User: The target is a bacterial universal stress protein.

Target sequence: MFRHLLVPTDGSELSLAAVERAVAFAKALNARITFFYAQPDFPLPVYGEGALIDPTTPEQFRKAAQEEANTILNSAKEKASEAGVEADTDTVVSDAPADAIIDAAERHGCDLIFIASHGRSGIARLLLGSVTNKVLSHTKLPVLVYR

Starting binder sequence: DEEEIKEIFSILTALYEFMIDLLEQFKEIESKEQKSGYLKLMKEIYKVSVKKYPKAVKLKKKSSSENGEEYEEILEKFYKILIKFKKIIEEAEQ

In silico complex, binder last:
């Protein structure tokens, strides 16, 4: 029976290492992976003193965020492909990444969440980031934390 | 077959590392509800690992591989962690 892992990633160094570890695990179990990234929403108000020269619009922000999501997720999918692991990707716009992760796992029928202990914040390896803590406390799925 | 031996030992190494991570994480869980989910995962990993281990032992015995000492070390580590998993699973089910 194939297992289906949800592997959130934000492109951070720890998150990229977690991707490699999750791929190795999935290969060992003949499981498949959904890589997931929660994109930030447009922050309001965002214009500083320099905004009049070249202001970032909601449309420009959205496009850049989608391009970053594509870069992050395509890189992860390539690592799975190189190992012969079946993978797909998913992304949503959300300022509540933990809720988005839990929802994505449900939507895709995942039976395990494989997540880095922290994201881009650079928290020490033994400490849990706020997103990971929220996922741990709000999902009924098993959560494996890569430290 | 040398390719088959390399593949099974790669799988064992990945499973070993995953079991180590899971053991460390399980120690830190205080919620009874979360422990139940983790225990289910531990049981599933144990089931897969118990199936893979004898295959690796058989293939190692047939092999005259130059990596014989490395493979033997992997087998020893793997056996030890399987015993640890079995104990934890049995204690939790009492």
């Amino acid at each position: 029976m194939f297992r289906h892992l949800l592997v959130p990633t934000d492109g951070s160094e720890l998150s990229l290492a977690a991707v490699e570890r999750a791929v190795a695990f999935a290969k060992a179990l003949n499981a498949r992976i959904t890589f997931f990234y929660a994109q930030p929403d447009f922050p309001l108000p965002v214009y500083g003193e320099g905004a009049l020269i070249d202001p970032t619009t909601p449309e420009q922000f959205r496009k850049a965020a989608q391009e970053e999501a594509n870069t992050i997720l395509n890189s992860a999918k390539e690592k799975a492909s190189e190992a012969g692991v079946e993978a797909d990707t998913d992304t949503v716009v959300s300022d509540a990444p933990a809720d988005a992760i839990i929802d994505a796992a449900e939507r895709h029928g995942c039976d395990l969440i494989f997540i880095a202990s922290h994201g881009r914040s650079g928290i020490a390896r033994l400490l849990l980031g706020s997103v990971t803590n929220k996922v741990l406390s709000h999902t009924k799925l098993p959560v494996l934390v890569y430290r | 077959d040398e390719e088959e031996i390399k593949e099974i030992f790669s799988i064992l190494t990945a499973l070993y590392e995953f079991m180590i991570d899971l053991l460390e994480q399980f120690k830190e869980i205080e919620s009874k509800e979360q422990k139940s989910g983790y225990l289910k995962l531990m049981k599933e990993i144990y089931k897969v690992s118990v199936k893979k281990y004898p295959k690796a032992v058989k293939l190692k015995k047939k092999s005259s591989s130059e990596n014989g000492e490395e493979y033997e070390e992997i087998l020893e580590k793997f056996y030890k962690i399987l015993i640890k998993f079995k104990k934890i699973i049995e204690e939790a089910e009492q």

Expert: The structures and binding effects discussed here are computed, not measured, and may be mistaken.

User: The first round is D21→Y, in the binder's first helix, where the aspartate only grazes target L144. What happens?

Expert: Predicted binding is reduced, so the starting design remains the incumbent. The variant has no reliable placement on the target, perhaps because the rigid ring fits poorly here.

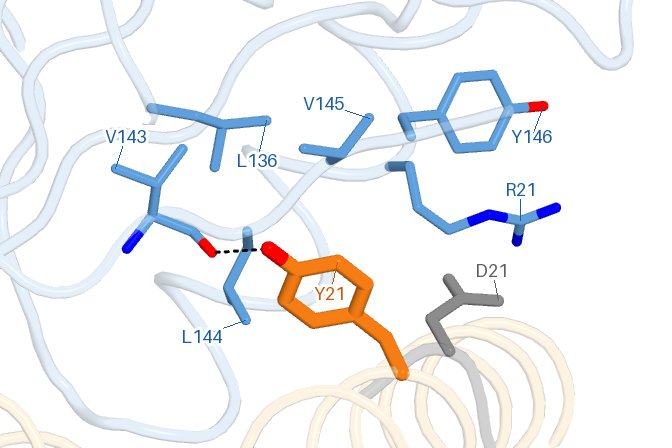
Binder D21→Y near target L144, V145 and Y146, with the old side chain gray, the new one orange and target residues blue. Here and below, any dashes link polar atoms that lie close in one sampled model; the text follows the consensus of the predictions, so the two can differ.

User: What about Q34→W, in the second helix? The glutamine brushes target L136.

Expert: Predicted binding is essentially unchanged, and the incumbent stays. Tryptophan does rest against L136, but that contact apparently adds little.

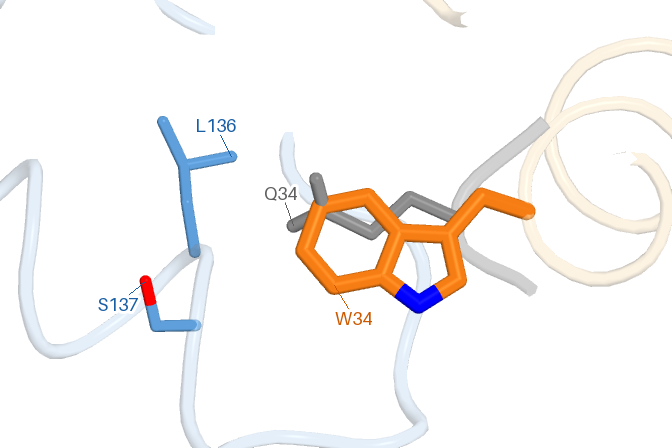
Binder Q34→W beside target L136 and S137.

User: And G37→R, also in the second helix, where glycine hardly reaches target P142?

Expert: The predicted effect is positive, making this the incumbent. Arginine lies against target K140 and hydrogen-bonds to its backbone, while binder E44 gains contact with target M1. The long side chain probably helps by reaching a loop that glycine cannot.

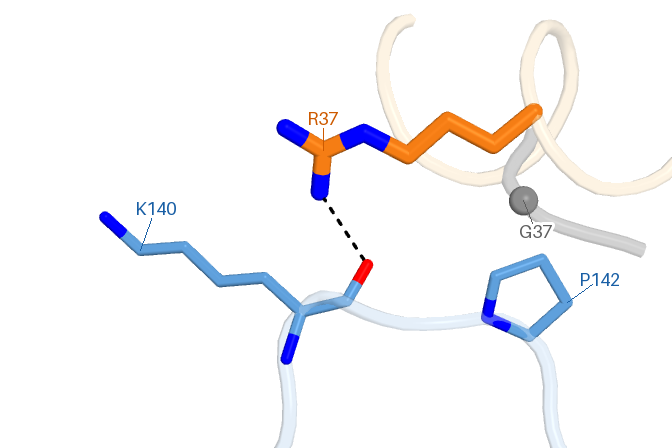
Binder G37→R with target K140 and P142.

User: Next is R37→S + L41→Y. The arginine holds target K140, and the leucine, a turn along, contacts target F2, L112 and L144.

Expert: This gives a predicted loss and is dropped. Serine makes no lasting contact, tyrosine meets target M1, F2 and P142, and the binder shifts, losing Y38's hydrogen bond to the target V143 backbone. The missing arginine or the added bulk could be responsible.

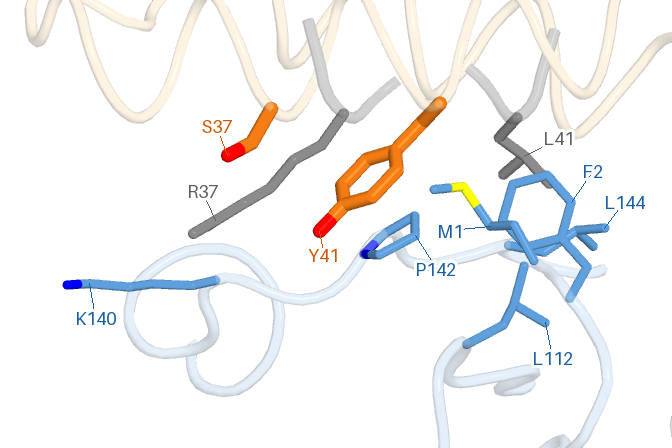
Binder R37→S + L41→Y among target F2, L112, K140 and P142.

User: How does D21→L fare? In the incumbent, the aspartate touches target V145 and hydrogen-bonds to its backbone.

Expert: Predicted binding is improved, and the mutation is kept. Leucine trades that bond for contact with target F25 and L144. Given tyrosine's earlier result, this greasy patch seems to suit a moderate aliphatic side chain better than a large ring.

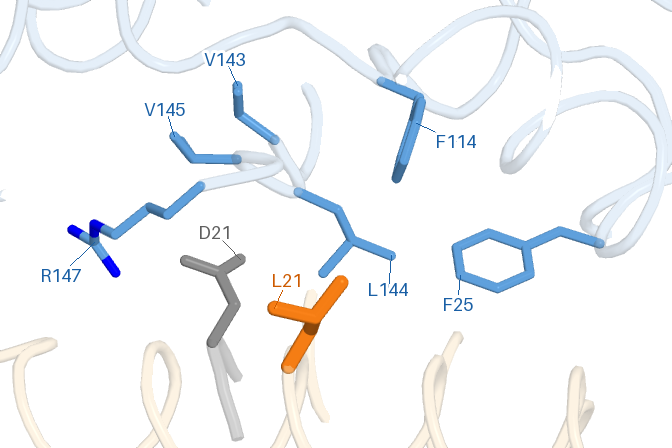
Binder D21→L near target F25, L144 and V145.

User: Take S10→Y + F18→L, in the first helix. The serine has no consistent contact, while the phenylalanine sits against target F25, L112 and L144.

Expert: The pair brings a predicted gain and becomes the incumbent. Tyrosine reaches target A24 and K27, and leucine nestles against target F25, L29 and L144. Wider coverage of the target helix may help, as may an easier fit at 18, but the two cannot be separated.

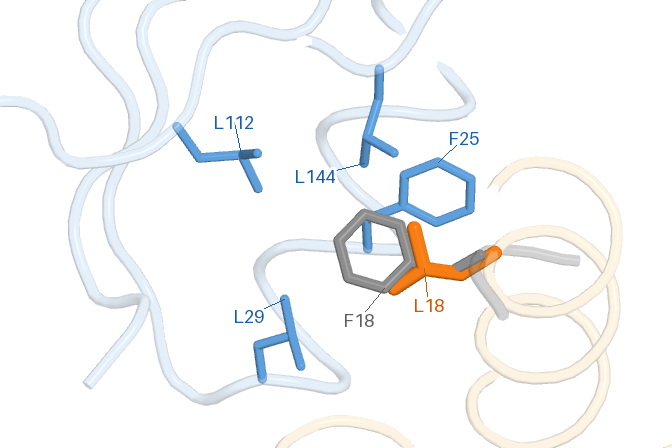
Binder F18→L among target F25, L29, L112 and L144.

User: What of A14→V + K40→A + E44→V + K52→Y? A14 touches target A24, K40 and E44 touch target F2, and K52 has no regular partner.

Expert: The predicted effect is positive, and all four carry forward. V14 contacts target R21 as well as A24, A40 and V44 stay on F2, and Y52 reaches target A28, which binder I11 and L15 leave. Nonpolar groups plausibly suit F2 better than charges, though no mutation earns individual credit.

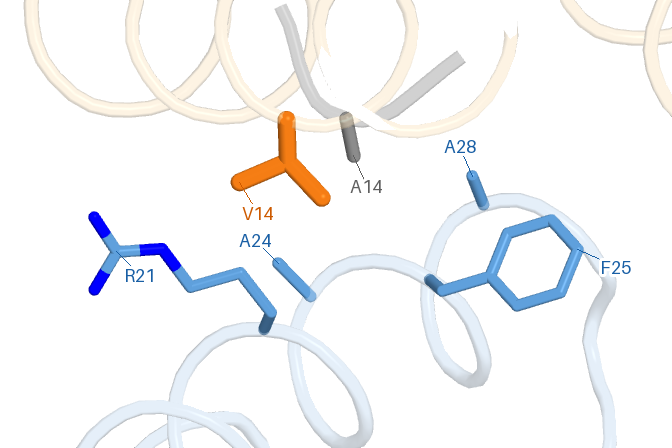
Binder A14→V near target R21, A24 and F25.

User: Then I8→A + Y16→T + F78→A, in the first and third helices? None of these residues steadily touches the target.

Expert: There is a predicted gain, so this becomes the incumbent. The replacements make no steady contact either, but binder L15 regains target A28 and binder E17 hydrogen-bonds to target Y146. The helices may settle differently, though the contacts offer no direct explanation.

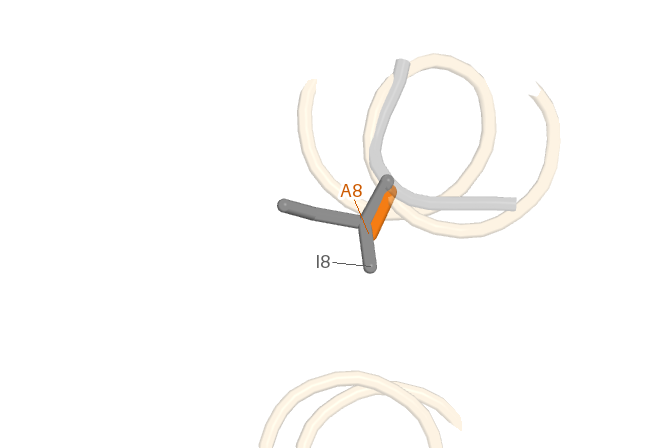
Binder I8→A, with no target residue close enough to draw.

User: Consider L15→Y + Q34→L + L41→V + V44→F. L15 contacts target F25 and A28, Q34 skims target T139, L41 meets target F2 and L112, and V44 also meets F2.

Expert: Predicted binding is greatly reduced, and the set is discarded. No dependable bound arrangement emerges. The new rings might crowd the interface, or valine might leave a gap.

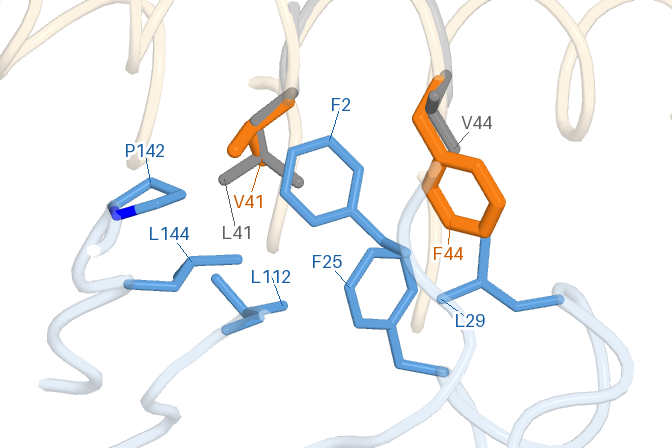
Binder L41→V + V44→F, overlaid on the earlier design's pose, near target F2, L112 and P142.

User: And I45→Y? This second-helix isoleucine leans on target F25.

Expert: The predicted effect is strongly negative, so isoleucine stays. The variant cannot be placed with confidence, suggesting that the space beside F25 does not accommodate a large ring with a polar tip.

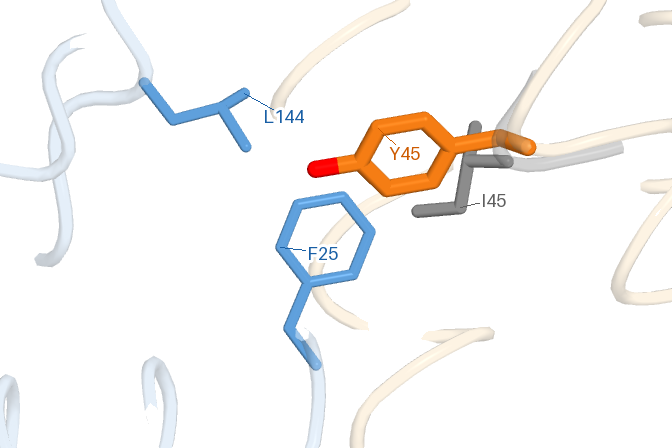
Binder I45→Y beside target F25 and L144.

User: What about E7→S + L18→A + L21→R + L41→V? E7 forms a salt bridge with target K27. L18 contacts target F25, F114 and L144, L21 now meets target Y146 and R147, and L41 meets target F2 and L112.

Expert: A large predicted loss leaves the incumbent in place. Serine loses the salt bridge, alanine loses F114, and valine touches only target P142. The new arginine contacts L144 and R147, bringing like charges together, and binder E17 loses its polar bonds. Thinner packing and repulsion probably both contribute.

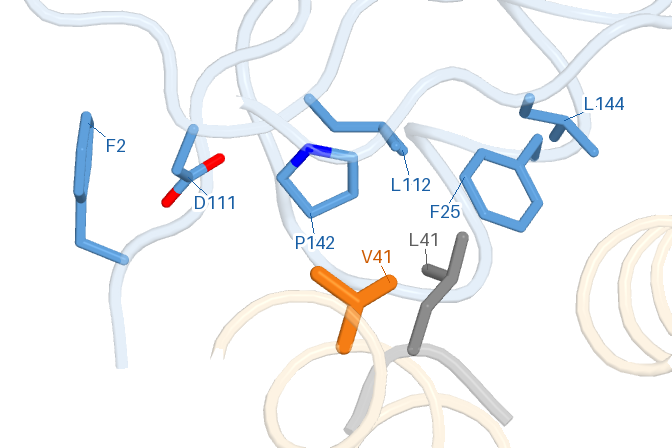
Binder L41→V near target F2, L112 and P142.

User: How about E17→K? This first-helix glutamate forms a salt bridge with target R21 and both touches and hydrogen-bonds to target Y146.

Expert: Predicted binding is sharply reduced, and glutamate is retained. Lysine makes neither bond and only brushes target Y146 and R147. A positive charge is likely a poor match for a site flanked by arginines.

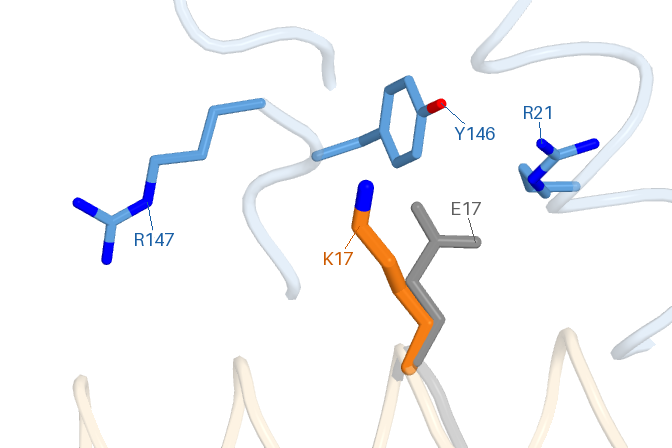
Binder E17→K with target R21, Y146 and R147.

User: Next comes Y10→Q + E17→L + Q25→L + I45→L. Y10 rests on target A24, E17 bonds to target R21 and Y146, Q25 hydrogen-bonds to the backbone of target V143 and V145, and I45 touches target F25.

Expert: The predicted effect is strongly negative, and nothing is kept. The binder's position becomes uncertain. Leucine side chains cannot make the polar bonds of E17 or Q25, a plausible cause that this combination does not isolate.

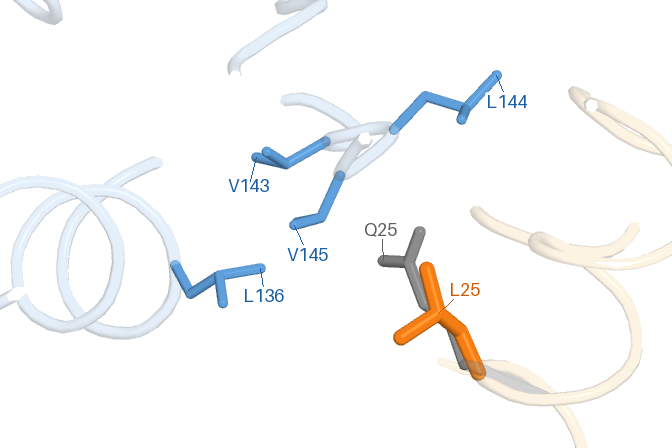
Binder Q25→L, overlaid on the earlier design's pose, beside target V143, L144 and V145.

User: And L15→K, where the first-helix leucine lies against target F25 and A28?

Expert: That produces a large predicted loss, with no convincing docked structure, so leucine stays. Pressing a charge against this nonpolar surface is probably costly.

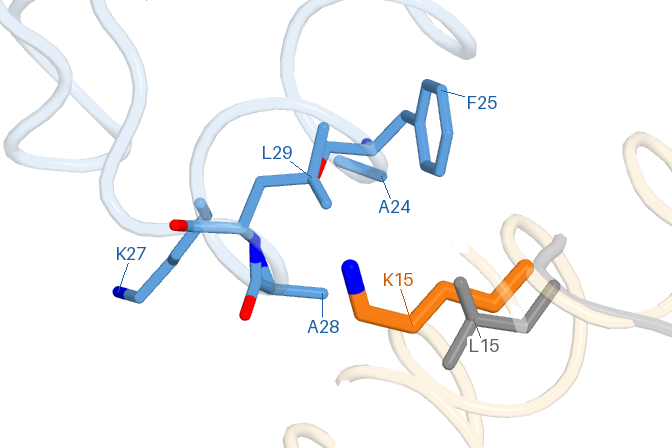
Binder L15→K, overlaid on the earlier design's pose, near target F25, A28 and L29.

User: What does S36→K + Y38→F + E66→K do? S36 and the loop residue E66 have no stable target contact. Y38 touches target P142 and V143 and hydrogen-bonds to the V143 backbone.

Expert: Predicted binding is reduced, and the incumbent holds. Phenylalanine merely grazes V143, neither lysine engages the target, and binder A40 loses target F2. The missing hydroxyl is a likely cause, although the charge changes could also matter.

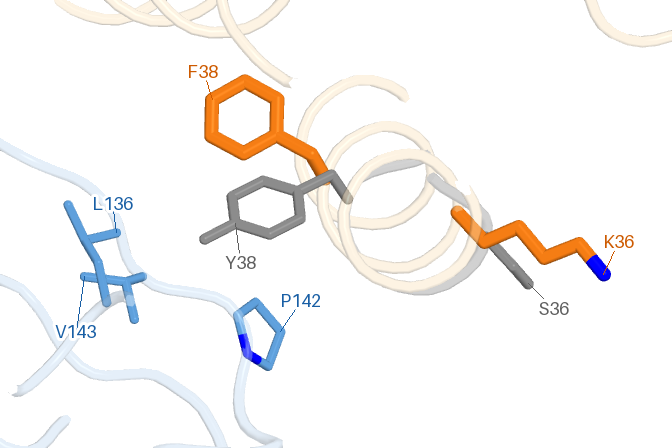
Binder S36→K + Y38→F with target L136, P142 and V143.

User: And E17→R + L18→Y + Q25→N + V44→A? E17 pairs with target R21 and Y146, L18 contacts target F25, F114 and L144, Q25 bonds to the backbone of target V143 and V145, and V44 touches target F2.

Expert: The set gives a large predicted loss and is dropped. No trustworthy binding geometry appears. Charge reversal at 17 echoes the lysine result, but a bulkier residue at 18 or shorter ones at 25 and 44 could contribute.

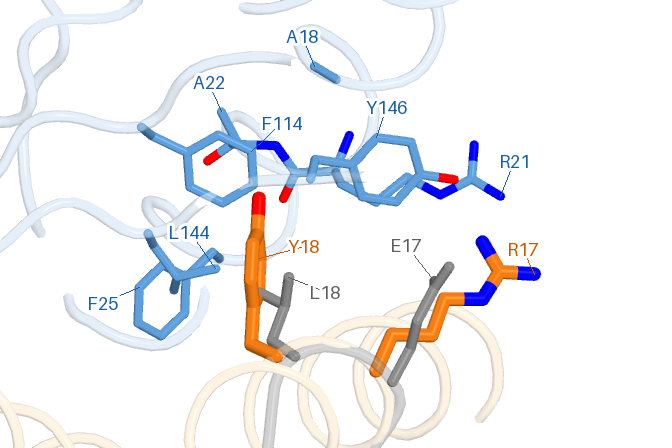
Binder E17→R + L18→Y, overlaid on the earlier design's pose, near target R21, F25, F114 and Y146.

User: Which design is best overall, and what does this target want?

Expert: The best is the round-eight design, with a confidently modelled interface and greatly improved predicted binding over the start. It carries I8→A + S10→Y + A14→V + Y16→T + F18→L + D21→L + G37→R + K40→A + E44→V + K52→Y + F78→A.

Final binder sequence: DEEEIKEAFYILTVLTELMILLLEQFKEIESKEQKSRYLALMKVIYKVSVKYYPKAVKLKKKSSSENGEEYEEILEKAYKILIKFKKIIEEAEQ

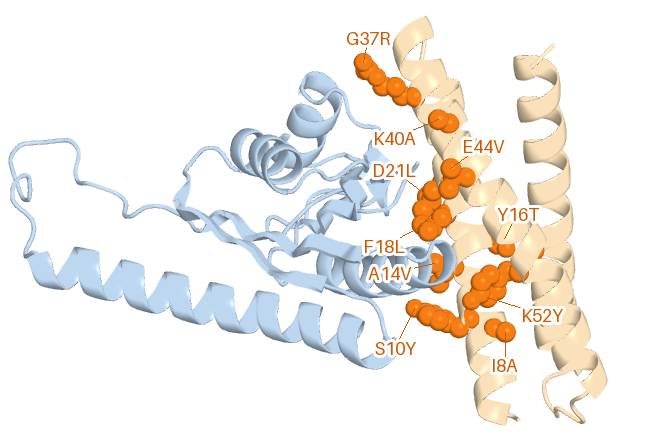
The final complex, with the target pale blue, the binder pale orange and side chains that differ from the start as orange spheres.

The predictions favor an aliphatic center: binder L15, L18 and I45 around target F25, with A40, L41 and V44 covering target F2, and L21 beside target Y146 and R147. Binder Y10, V14 and Y52 extend coverage along the target helix, though each arrives with other mutations.

Around that center, they favor acidic binder E17 facing target R21 and a long hydrogen-bond donor, binder R37, reaching the target K140 backbone. With less direct evidence, they also favor binder E7 opposite target K27, and binder Q25 and Y38 bonding to the backbone of the target's V143 to V145 strand. They disfavor lysine at binder 15 or 17, tyrosine at 21 or 45, and combinations that shrink the central leucines or strip away the polar bonds.